Side-chain changes in an antibody Fv against Imm6

The starting design is an antibody Fv that lays its VH CDR-H3 loop across the strands of Imm6, an immunity protein from Clostridium, with CDR-H2 on one flank and the VL loops on the other. The structures and outcomes described here are computed: they are plausible predictions, but none has been measured.

Target sequence, possibly a single domain of the protein: MNTQDIIDFLEDNDISEIEELKSDDESIILKLYYDFDQDETSAARAYANEESDVEEDSDEWYRDWYLAYLYDIAKDTLEEILEEMNEEFNTSSLLKIIPDNASSSEYMKFAAIVCSEEYEEDLEEELNDYV

Starting design: VH: EVKLEESGGGLVQPGGSMKLSCAASGFTFTQGLVDWVRQSPEKGLEWVAEIKNKAGSAAIHYAESVKGRFTVSRDDSKSSVYLQMNSLRAEDTGIYYCSGRGYEYWGQGTLVTVSA VL: QVVLTQSPGIMSASPGEKVTITCSASSSVYTVYWFQQKPGTSPKLWIYSTSYLESGVPARFRGSGSGTSYSLTISRMEAEDAATYYCQQAYNFPPTFGGGTKLEIK

The predicted pose of the binder on its target:
Amino acid sequence: MNTQDIIDFLEDNDISEIEELKSDDESIILKLYYDFDQDETSAARAYANEESDVEEDSDEWYRDWYLAYLYDIAKDTLEEILEEMNEEFNTSSLLKIIPDNASSSEYMKFAAIVCSEEYEEDLEEELNDYV
Amino acid sequence: EVKLEESGGGLVQPGGSMKLSCAASGFTFTQGLVDWVRQSPEKGLEWVAEIKNKAGSAAIHYAESVKGRFTVSRDDSKSSVYLQMNSLRAEDTGIYYCSGRGYEYWGQGTLVTVSA
Amino acid sequence: QVVLTQSPGIMSASPGEKVTITCSASSSVYTVYWFQQKPGTSPKLWIYSTSYLESGVPARFRGSGSGTSYSLTISRMEAEDAATYYCQQAYNFPPTFGGGTKLEIK
């Protein structure tokens, strides 16, 4: 598995801020950002207002509906990119959000572990040390 | 590699004006979230202002202590954010930092001294 | 706005001692950040989201807490850990910082 090939693939899919948290011959762990656009934040607001009965911009509205919607968008999009990467390079991956409440409405941070398909270690256990 | 660099600090009299710059190099992330934070012996670290990225409608927010006197702006073609400071007071003295990505990146700081 | 009160304001520790620094919030926050600052340098993000170590931070550091009560712990003090530590919250606008804890080596 080649770390630079993985980074190049992610950059070709518009992931421009990639930090290597760990890199060795068997696995790499990357920090990624998903930057929301206005269509996505508008959709999240519409979802939270239409699907919840709590006051707009309240703590519950924001945390349980608005951010939850944005999280689903970010996670689903990044997982699709990682699935394409895995097919290209015969890798396995796992993605987890890095908690960060200061900037969640503008972007979300994720950690991703990427390894060869033959890698036998517990990916979630390894990734948890970085989230 | 992302790097932030503040510039424009110096000595200024009370009531004066000064403009600080925060320049990014490495790749273009100053289109995103930037915070201005200042530090003084009396008050420690104090958030001053933020400018959000396009998803946050490029919203700009200010600390109450500087609202109406300070203005944040950006020039994406220069990968730069600016802090225009007017009607400066002695209590505005401090080291001014820009930070990015929710305080993950910090510049070296630029000293602003407001003294008669 | 949320006031973050750090305790102690200054302390000394011998090499190998356990160090605990506290951060108390005037109202509940979901999480805090911790920053390390050495003289003549900018603050560095040290612990994010209460308990997660930033890349390059030694494993002897630990963060914990919830609600209004948070702490930074060093299991075994080392000389390079001497610095000022700040907690910070941004859950309740505006963002606020603690007053800092200056940690010295004996």

Numbering runs sequentially along each chain and follows no antibody convention. Binder residues are marked VH or VL, and unmarked residues belong to the target.

On the strands, VH Arg101 forms salt bridges with Glu17 and Asp35, lies against Tyr33 and Tyr107, and hydrogen-bonds to Tyr107 through its backbone. Nearby, VH Glu104 pairs with Lys31 and Lys109 and hydrogen-bonds to Tyr33, although it sits close to the like charge of Asp100. CDR-H2 meets the helical residues Thr41 and Glu106, while VL follows the loop from Ile98 to Asn101 and reaches the C-terminal Tyr130 and Val131. Each step is compared with the reference, the best design up to that point, which at first is this one.

Step 1. The changes are glycine in place of VH Lys52, proline in place of VH Arg101 and methionine in place of VL Tyr30. The predicted grip on the target loosens greatly, and the model cannot place the variant with confidence. In the reference, VH Lys52 rests against Glu106 and VL Tyr30 has no consistent partner. The proline is the natural suspect, since it has neither the charge to pair with Glu17 and Asp35 nor a backbone NH to donate, but the other changes could share the blame.

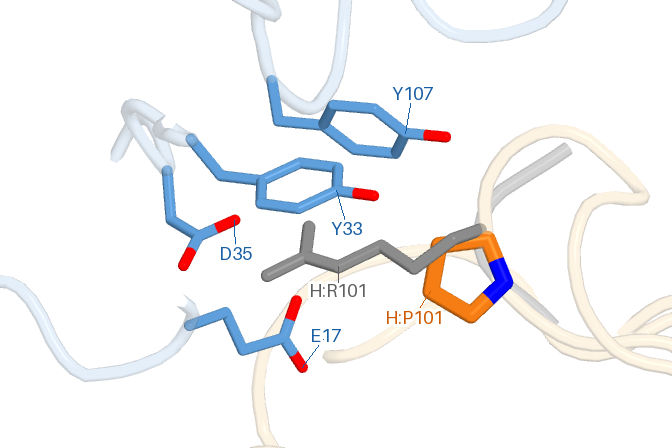
Proline in place of VH Arg101, laid onto the reference pose near Glu17, Tyr33, Asp35 and Tyr107, with the old side chain gray, the new one orange and the target's residues blue. Only one of the repeated predictions is pictured each time, with dashes for its possible hydrogen bonds; a bond that most other predictions lack is treated as absent in the text.

Step 2. Tryptophan goes in place of VH Glu104, histidine in place of VH Tyr105 and isoleucine in place of VL Tyr91. Together they sharply decrease the predicted affinity, and no reliable pose emerges. Both tyrosines only graze the target in the reference, whereas VH Glu104 holds Lys31, Lys109 and Tyr33. A bulky, neutral indole cannot keep those salt bridges, which probably accounts for much of the loss.

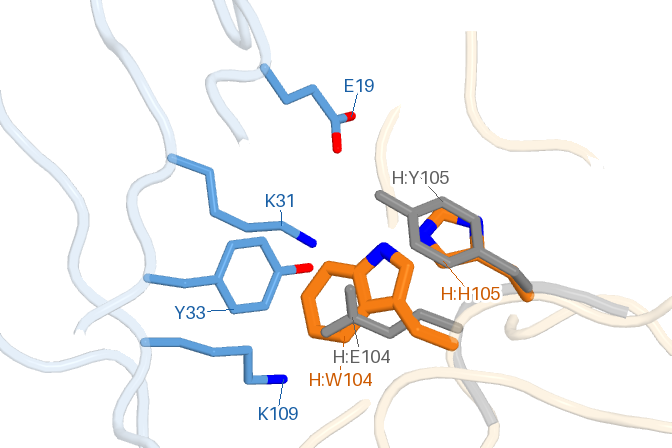
Tryptophan in place of VH Glu104 and histidine in place of VH Tyr105, laid onto the reference pose near Glu19, Lys31, Tyr33 and Lys109.

Step 3. With isoleucine in place of VH Phe29 and proline in place of VH Gly56, the binder is expected to grip less tightly, and its position is again uncertain. The old contacts do not explain this, because VH Phe29 has no stable contact and VH Gly56 merely brushes Glu106. The damage may be internal: the phenylalanine could support CDR-H1, and proline could force CDR-H2 out of shape.

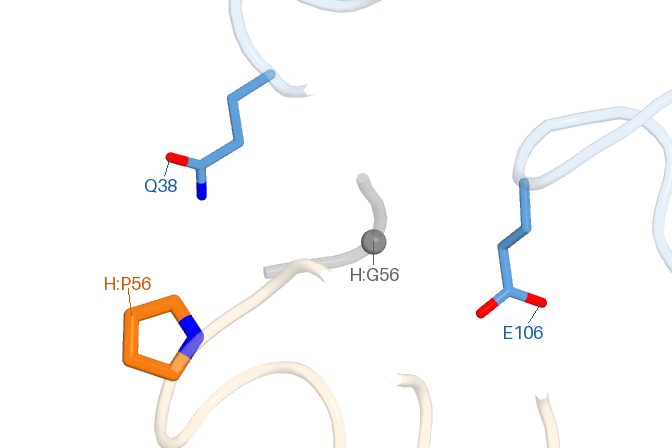
Proline in place of VH Gly56, laid onto the reference pose near Gln38 and Glu106.

Step 4. In CDR-L3 we have tryptophan in place of VL Tyr91 and tyrosine in place of VL Asn92. The model suggests better binding. The old tyrosine only skims Asp59, Arg63 and Asn101, but VL Trp91 settles against Tyr62, Arg63, Ala102 and Ser103, with a backbone hydrogen bond to Ser103. VL Tyr92 hydrogen-bonds to Asp59, where the asparagine had no regular partner, and elsewhere VH Thr28 gains a hydrogen bond to Ser16. Larger aromatic side chains seem to bridge the gap to this helical surface. Both changes enter the reference.

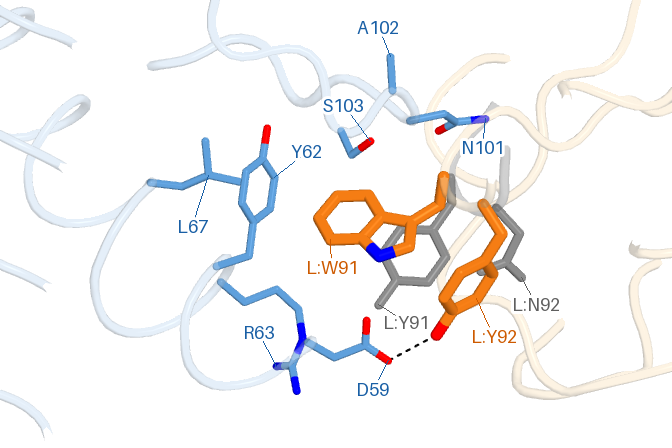
Tryptophan in place of VL Tyr91 and tyrosine in place of VL Asn92, with Asp59, Tyr62, Arg63, Ala102 and Ser103.

Step 5. Should the binder carry proline in place of VH Arg101 and phenylalanine in place of VH Tyr105, its affinity is predicted to fall steeply. No dependable pose is found. In the current reference, VH Tyr105 hydrogen-bonds to Glu17 and Tyr33, so removing both its hydroxyl and the arginine strips polar partners from the same patch. The proline has now fared badly in different company, which strengthens the suspicion without isolating it.

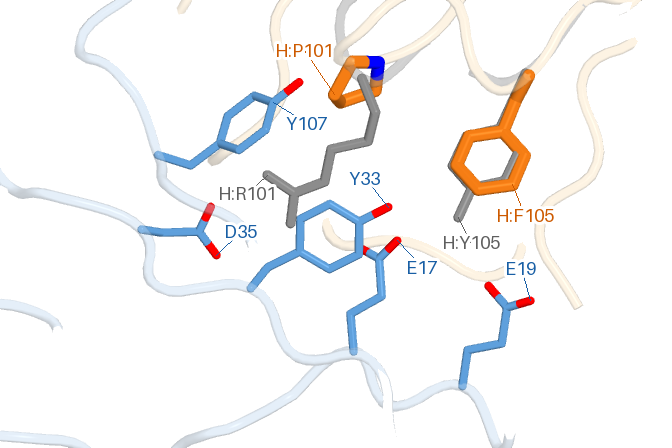
Proline in place of VH Arg101 and phenylalanine in place of VH Tyr105, laid onto the reference pose near Glu17, Tyr33, Asp35 and Tyr107.

Step 6. For asparagine in place of VH Gly56 and alanine in place of VL Thr31, the computed verdict on binding is about steady. The new amide hydrogen-bonds to Ser105, which the glycine did not. However, the shorter VL Ala31 gives up the threonine's contact with Asn101, VH Ala55 leaves Phe36, and VH Ser57 loses a hydrogen bond to Gln38. Gains and losses appear to cancel, and neither change is kept.

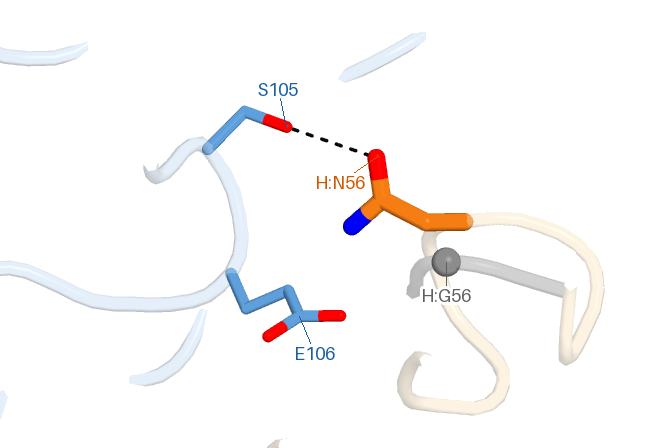
Asparagine in place of VH Gly56, beside Ser105 and Glu106.

Step 7. Next come glycine in place of VH Asn53 and leucine in place of VL Trp91. The modelled grip loosens. VH Gly53 trades the asparagine's packing against Glu106 for a backbone hydrogen bond to it, and VH Ala55 also moves against that glutamate. VL Leu91, though, keeps none of the tryptophan's contacts. Hydrogen bonds from VL Tyr30 to Arg63 and from VH Gly102 to Tyr107 disappear too, as does the contact of VH Gln31 with Asp35. The likeliest reading is that leucine lacks the reach and broad face of the indole.

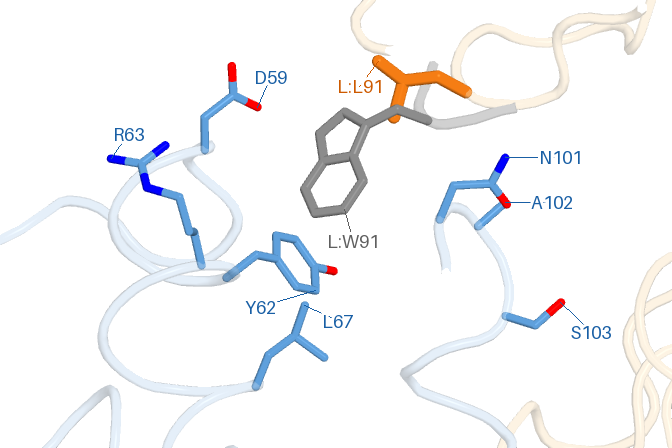
Leucine in place of VL Trp91, with Tyr62, Arg63, Ala102 and Ser103.

Step 8. Arginine in place of VH Lys52, together with leucine in place of VL Thr50, greatly decreases the predicted affinity and leaves the pose unresolved. By now VH Lys52 forms a salt bridge with Glu106, while VL Thr50 makes no lasting contact. Arginine preserves the charge, so the contacts offer no simple explanation. Its larger head group may fit poorly, or the leucine may disturb CDR-L2.

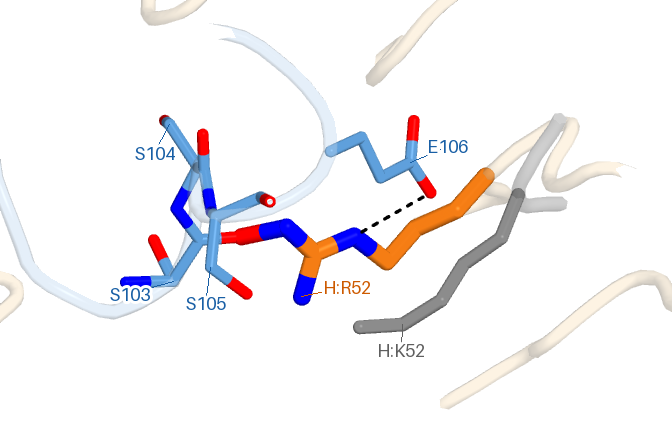
Arginine in place of VH Lys52, with Ser103, Ser104, Ser105 and Glu106.

Step 9. This form has serine in place of VH Asn53, asparagine in place of VH Gly56 and isoleucine in place of VL Tyr52. It is predicted to grip more tightly. Where the old asparagine simply leaned on Glu106, VH Ser53 hydrogen-bonds to it through both backbone and side chain. VH Asn56 also bonds to and lies against Glu106, and it reaches the backbone of Ser105. VL Ile52 keeps the tyrosine's contacts with Pro99 and Val131. VH Glu104 settles against Tyr33, while VL Tyr48 leaves Pro99 and the losses at Phe36 and Gln38 from step 6 recur. Since VH Asn56 brought no net gain in that step, it may need the serine beside it to surround the carboxylate with donors, though the isoleucine could also contribute. All three changes are carried forward.

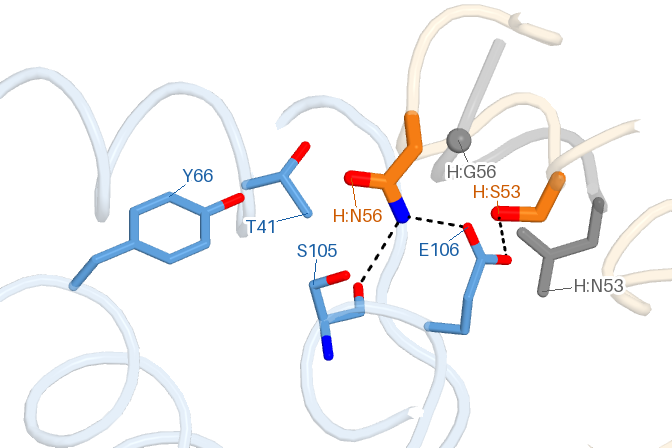
Serine in place of VH Asn53 and asparagine in place of VH Gly56, with Thr41, Tyr66, Ser105 and Glu106.

Step 10. The variant has asparagine in place of VH Phe27, arginine in place of VH Lys52 and phenylalanine in place of VH Arg101. The calculation points to much poorer binding, with no trustworthy pose. In this reference, VH Phe27 and VH Lys52 are only in glancing contact with Glu17 and Glu106, respectively. Phenylalanine at VH 101 could still lie against the target's tyrosines, but it offers nothing to Glu17 and Asp35. That suggests the charge matters, although VH Arg52 also featured in the large loss of step 8.

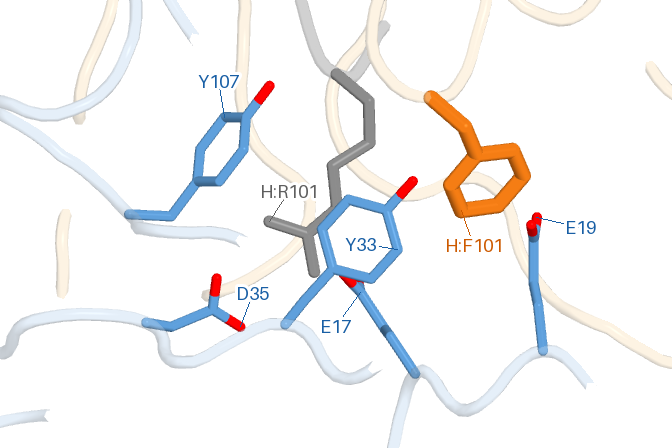
Phenylalanine in place of VH Arg101, with Glu17, Tyr33, Asp35 and Tyr107.

Step 11. With isoleucine in place of both VH Lys54 and VL Thr31, affinity is expected to rise. VH Ile54 only brushes Gln38, as the lysine did. The visible gain is at VL 31, where the threonine no longer has a consistent contact and the isoleucine rests against Pro99 and Asp100. A larger hydrocarbon side chain suits the proline ring and plausibly outweighs the lost hydrogen bond from VH Thr28 to Ser16. Both isoleucines join the reference.

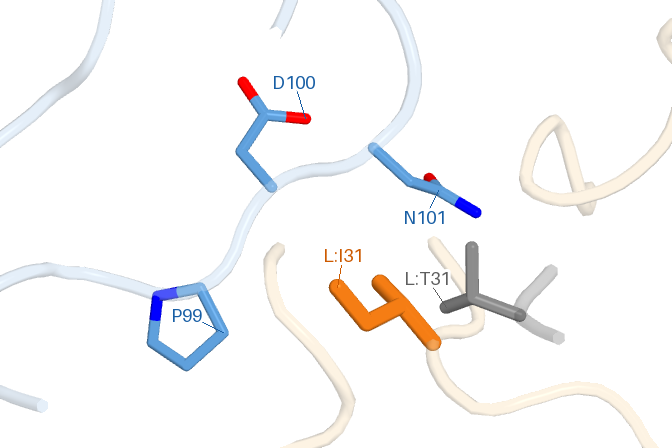
Isoleucine in place of VL Thr31, with Pro99, Asp100 and Asn101.

Step 12. For leucine in place of VH Tyr103 and tryptophan in place of VL Tyr92, the computed verdict is improved binding. Neither residue at VH 103 engages the target steadily. VL Tyr92 has drifted to the edge of Asp59, and the broader tryptophan makes firm contact there. VH Thr28 regains Ser16 and VL Tyr33 adds a hydrogen bond to Lys109, while VH Gly102 loses its bond to Tyr107 and VH Glu104 its packing against Tyr33. The indole is the more direct explanation, but the leucine may help by adjusting CDR-H3. Both are kept.

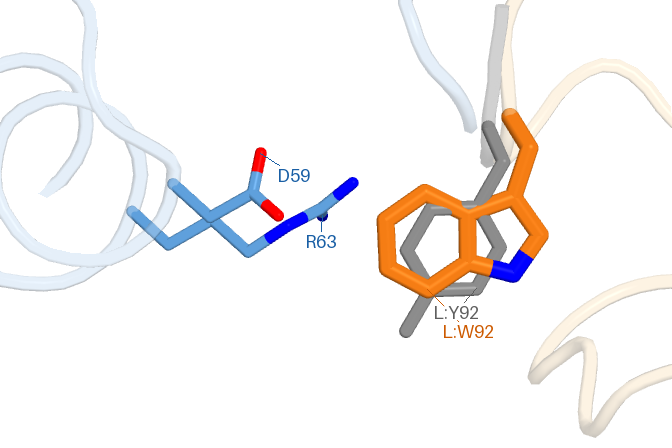
Tryptophan in place of VL Tyr92, beside Asp59 and Arg63.

Step 13. The changes are lysine in place of VH Gln31, proline in place of VH Leu33 and glutamine in place of VL Glu54. The predicted grip loosens. VH Lys31 gains contact with Asp35, VH Pro33 adds Tyr107 to the leucine's contact with Glu106, and VL 54 shifts from grazing Lys31 to grazing Glu19. VH Phe27 and VH Lys52 also close on Glu17 and Glu106, respectively. The cost appears in CDR-H2, where VH Ala55 gives up Asp37 and Thr41 for a backbone bond with Gln38, and VH Asn56 loses its bond to Ser105. The new contacts apparently do not repay that rearrangement, so the reference stands.

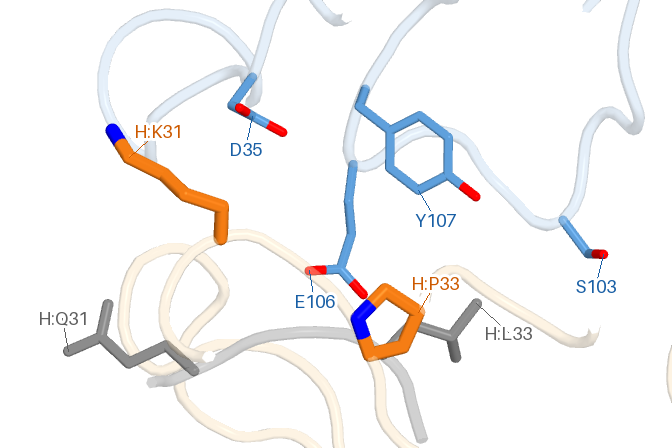
Proline in place of VH Leu33 and lysine in place of VH Gln31, with Asp35, Ser103, Glu106 and Tyr107.

Step 14. Tryptophan in place of VL Ile52 and glutamate in place of VL Trp91 together decrease the predicted affinity by a wide margin. The isoleucine touches Tyr130 and Val131, but the bulkier tryptophan retains only Val131. VL Glu91 loses the indole's contacts with Arg63 and Asn101 and forms no salt bridge with the arginine. A new hydrogen bond from VH Glu104 to Tyr107 does not compensate. As in step 7, VL 91 seems to need a large ring.

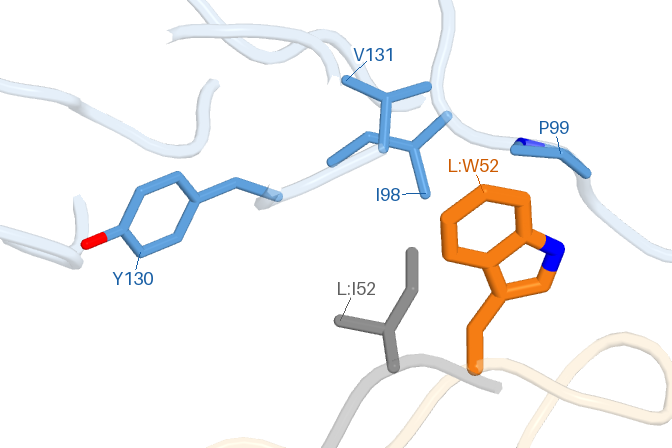
Tryptophan in place of VL Ile52, with Ile98, Pro99, Tyr130 and Val131.

The best design overall is that of step 12, which has a confidently modelled interface and is predicted to bind far better than the start. It carries Ser53, Ile54, Asn56 and Leu103 in VH, and Ile31, Ile52, Trp91 and Trp92 in VL.

Final design: VH: EVKLEESGGGLVQPGGSMKLSCAASGFTFTQGLVDWVRQSPEKGLEWVAEIKSIANSAAIHYAESVKGRFTVSRDDSKSSVYLQMNSLRAEDTGIYYCSGRGLEYWGQGTLVTVSA VL: QVVLTQSPGIMSASPGEKVTITCSASSSVYIVYWFQQKPGTSPKLWIYSTSILESGVPARFRGSGSGTSYSLTISRMEAEDAATYYCQQAWWFPPTFGGGTKLEIK

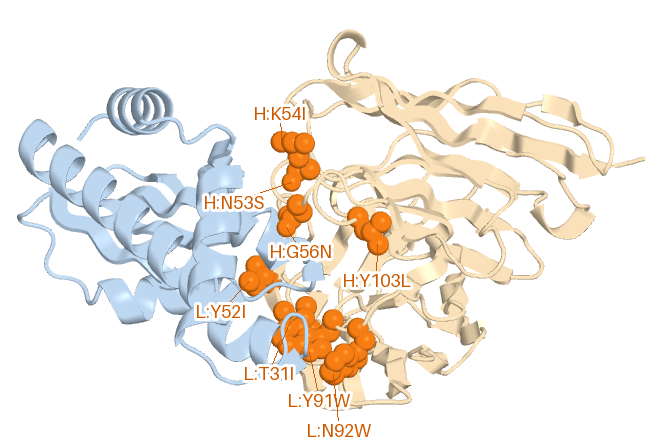
The whole final complex, with the target pale blue, the binder pale orange and the side chains that differ from the start as orange spheres.

Against Imm6, the predictions favor a charge-matched CDR-H3 on the strands: arginine at VH 101 for Glu17 and Asp35, glutamate at VH 104 for Lys109 and Tyr33, and tyrosine at VH 105 to hydrogen-bond with Glu17. In CDR-H2 they favor small polar donors at VH 53 and 56 around Ser105 and Glu106, with VH Ala55 seated at Asp37 and Thr41. On the VL side, they favor tryptophans at 91 and 92 against Arg63, Asn101 and Asp59, and isoleucines at 31 and 52 against Pro99 and the C-terminus, with VL Tyr33 bonded to Asp100 and Lys109.

The predictions argue against removing the CDR-H3 charges, replacing VH Lys52, putting proline at VH 33, 56 or 101, giving VL 91 an aliphatic or acidic side chain, or placing tryptophan at VL 52. Every change was tested alongside others, so these preferences are inferences, firmest at VH 101 and VL 91, where different replacements point the same way.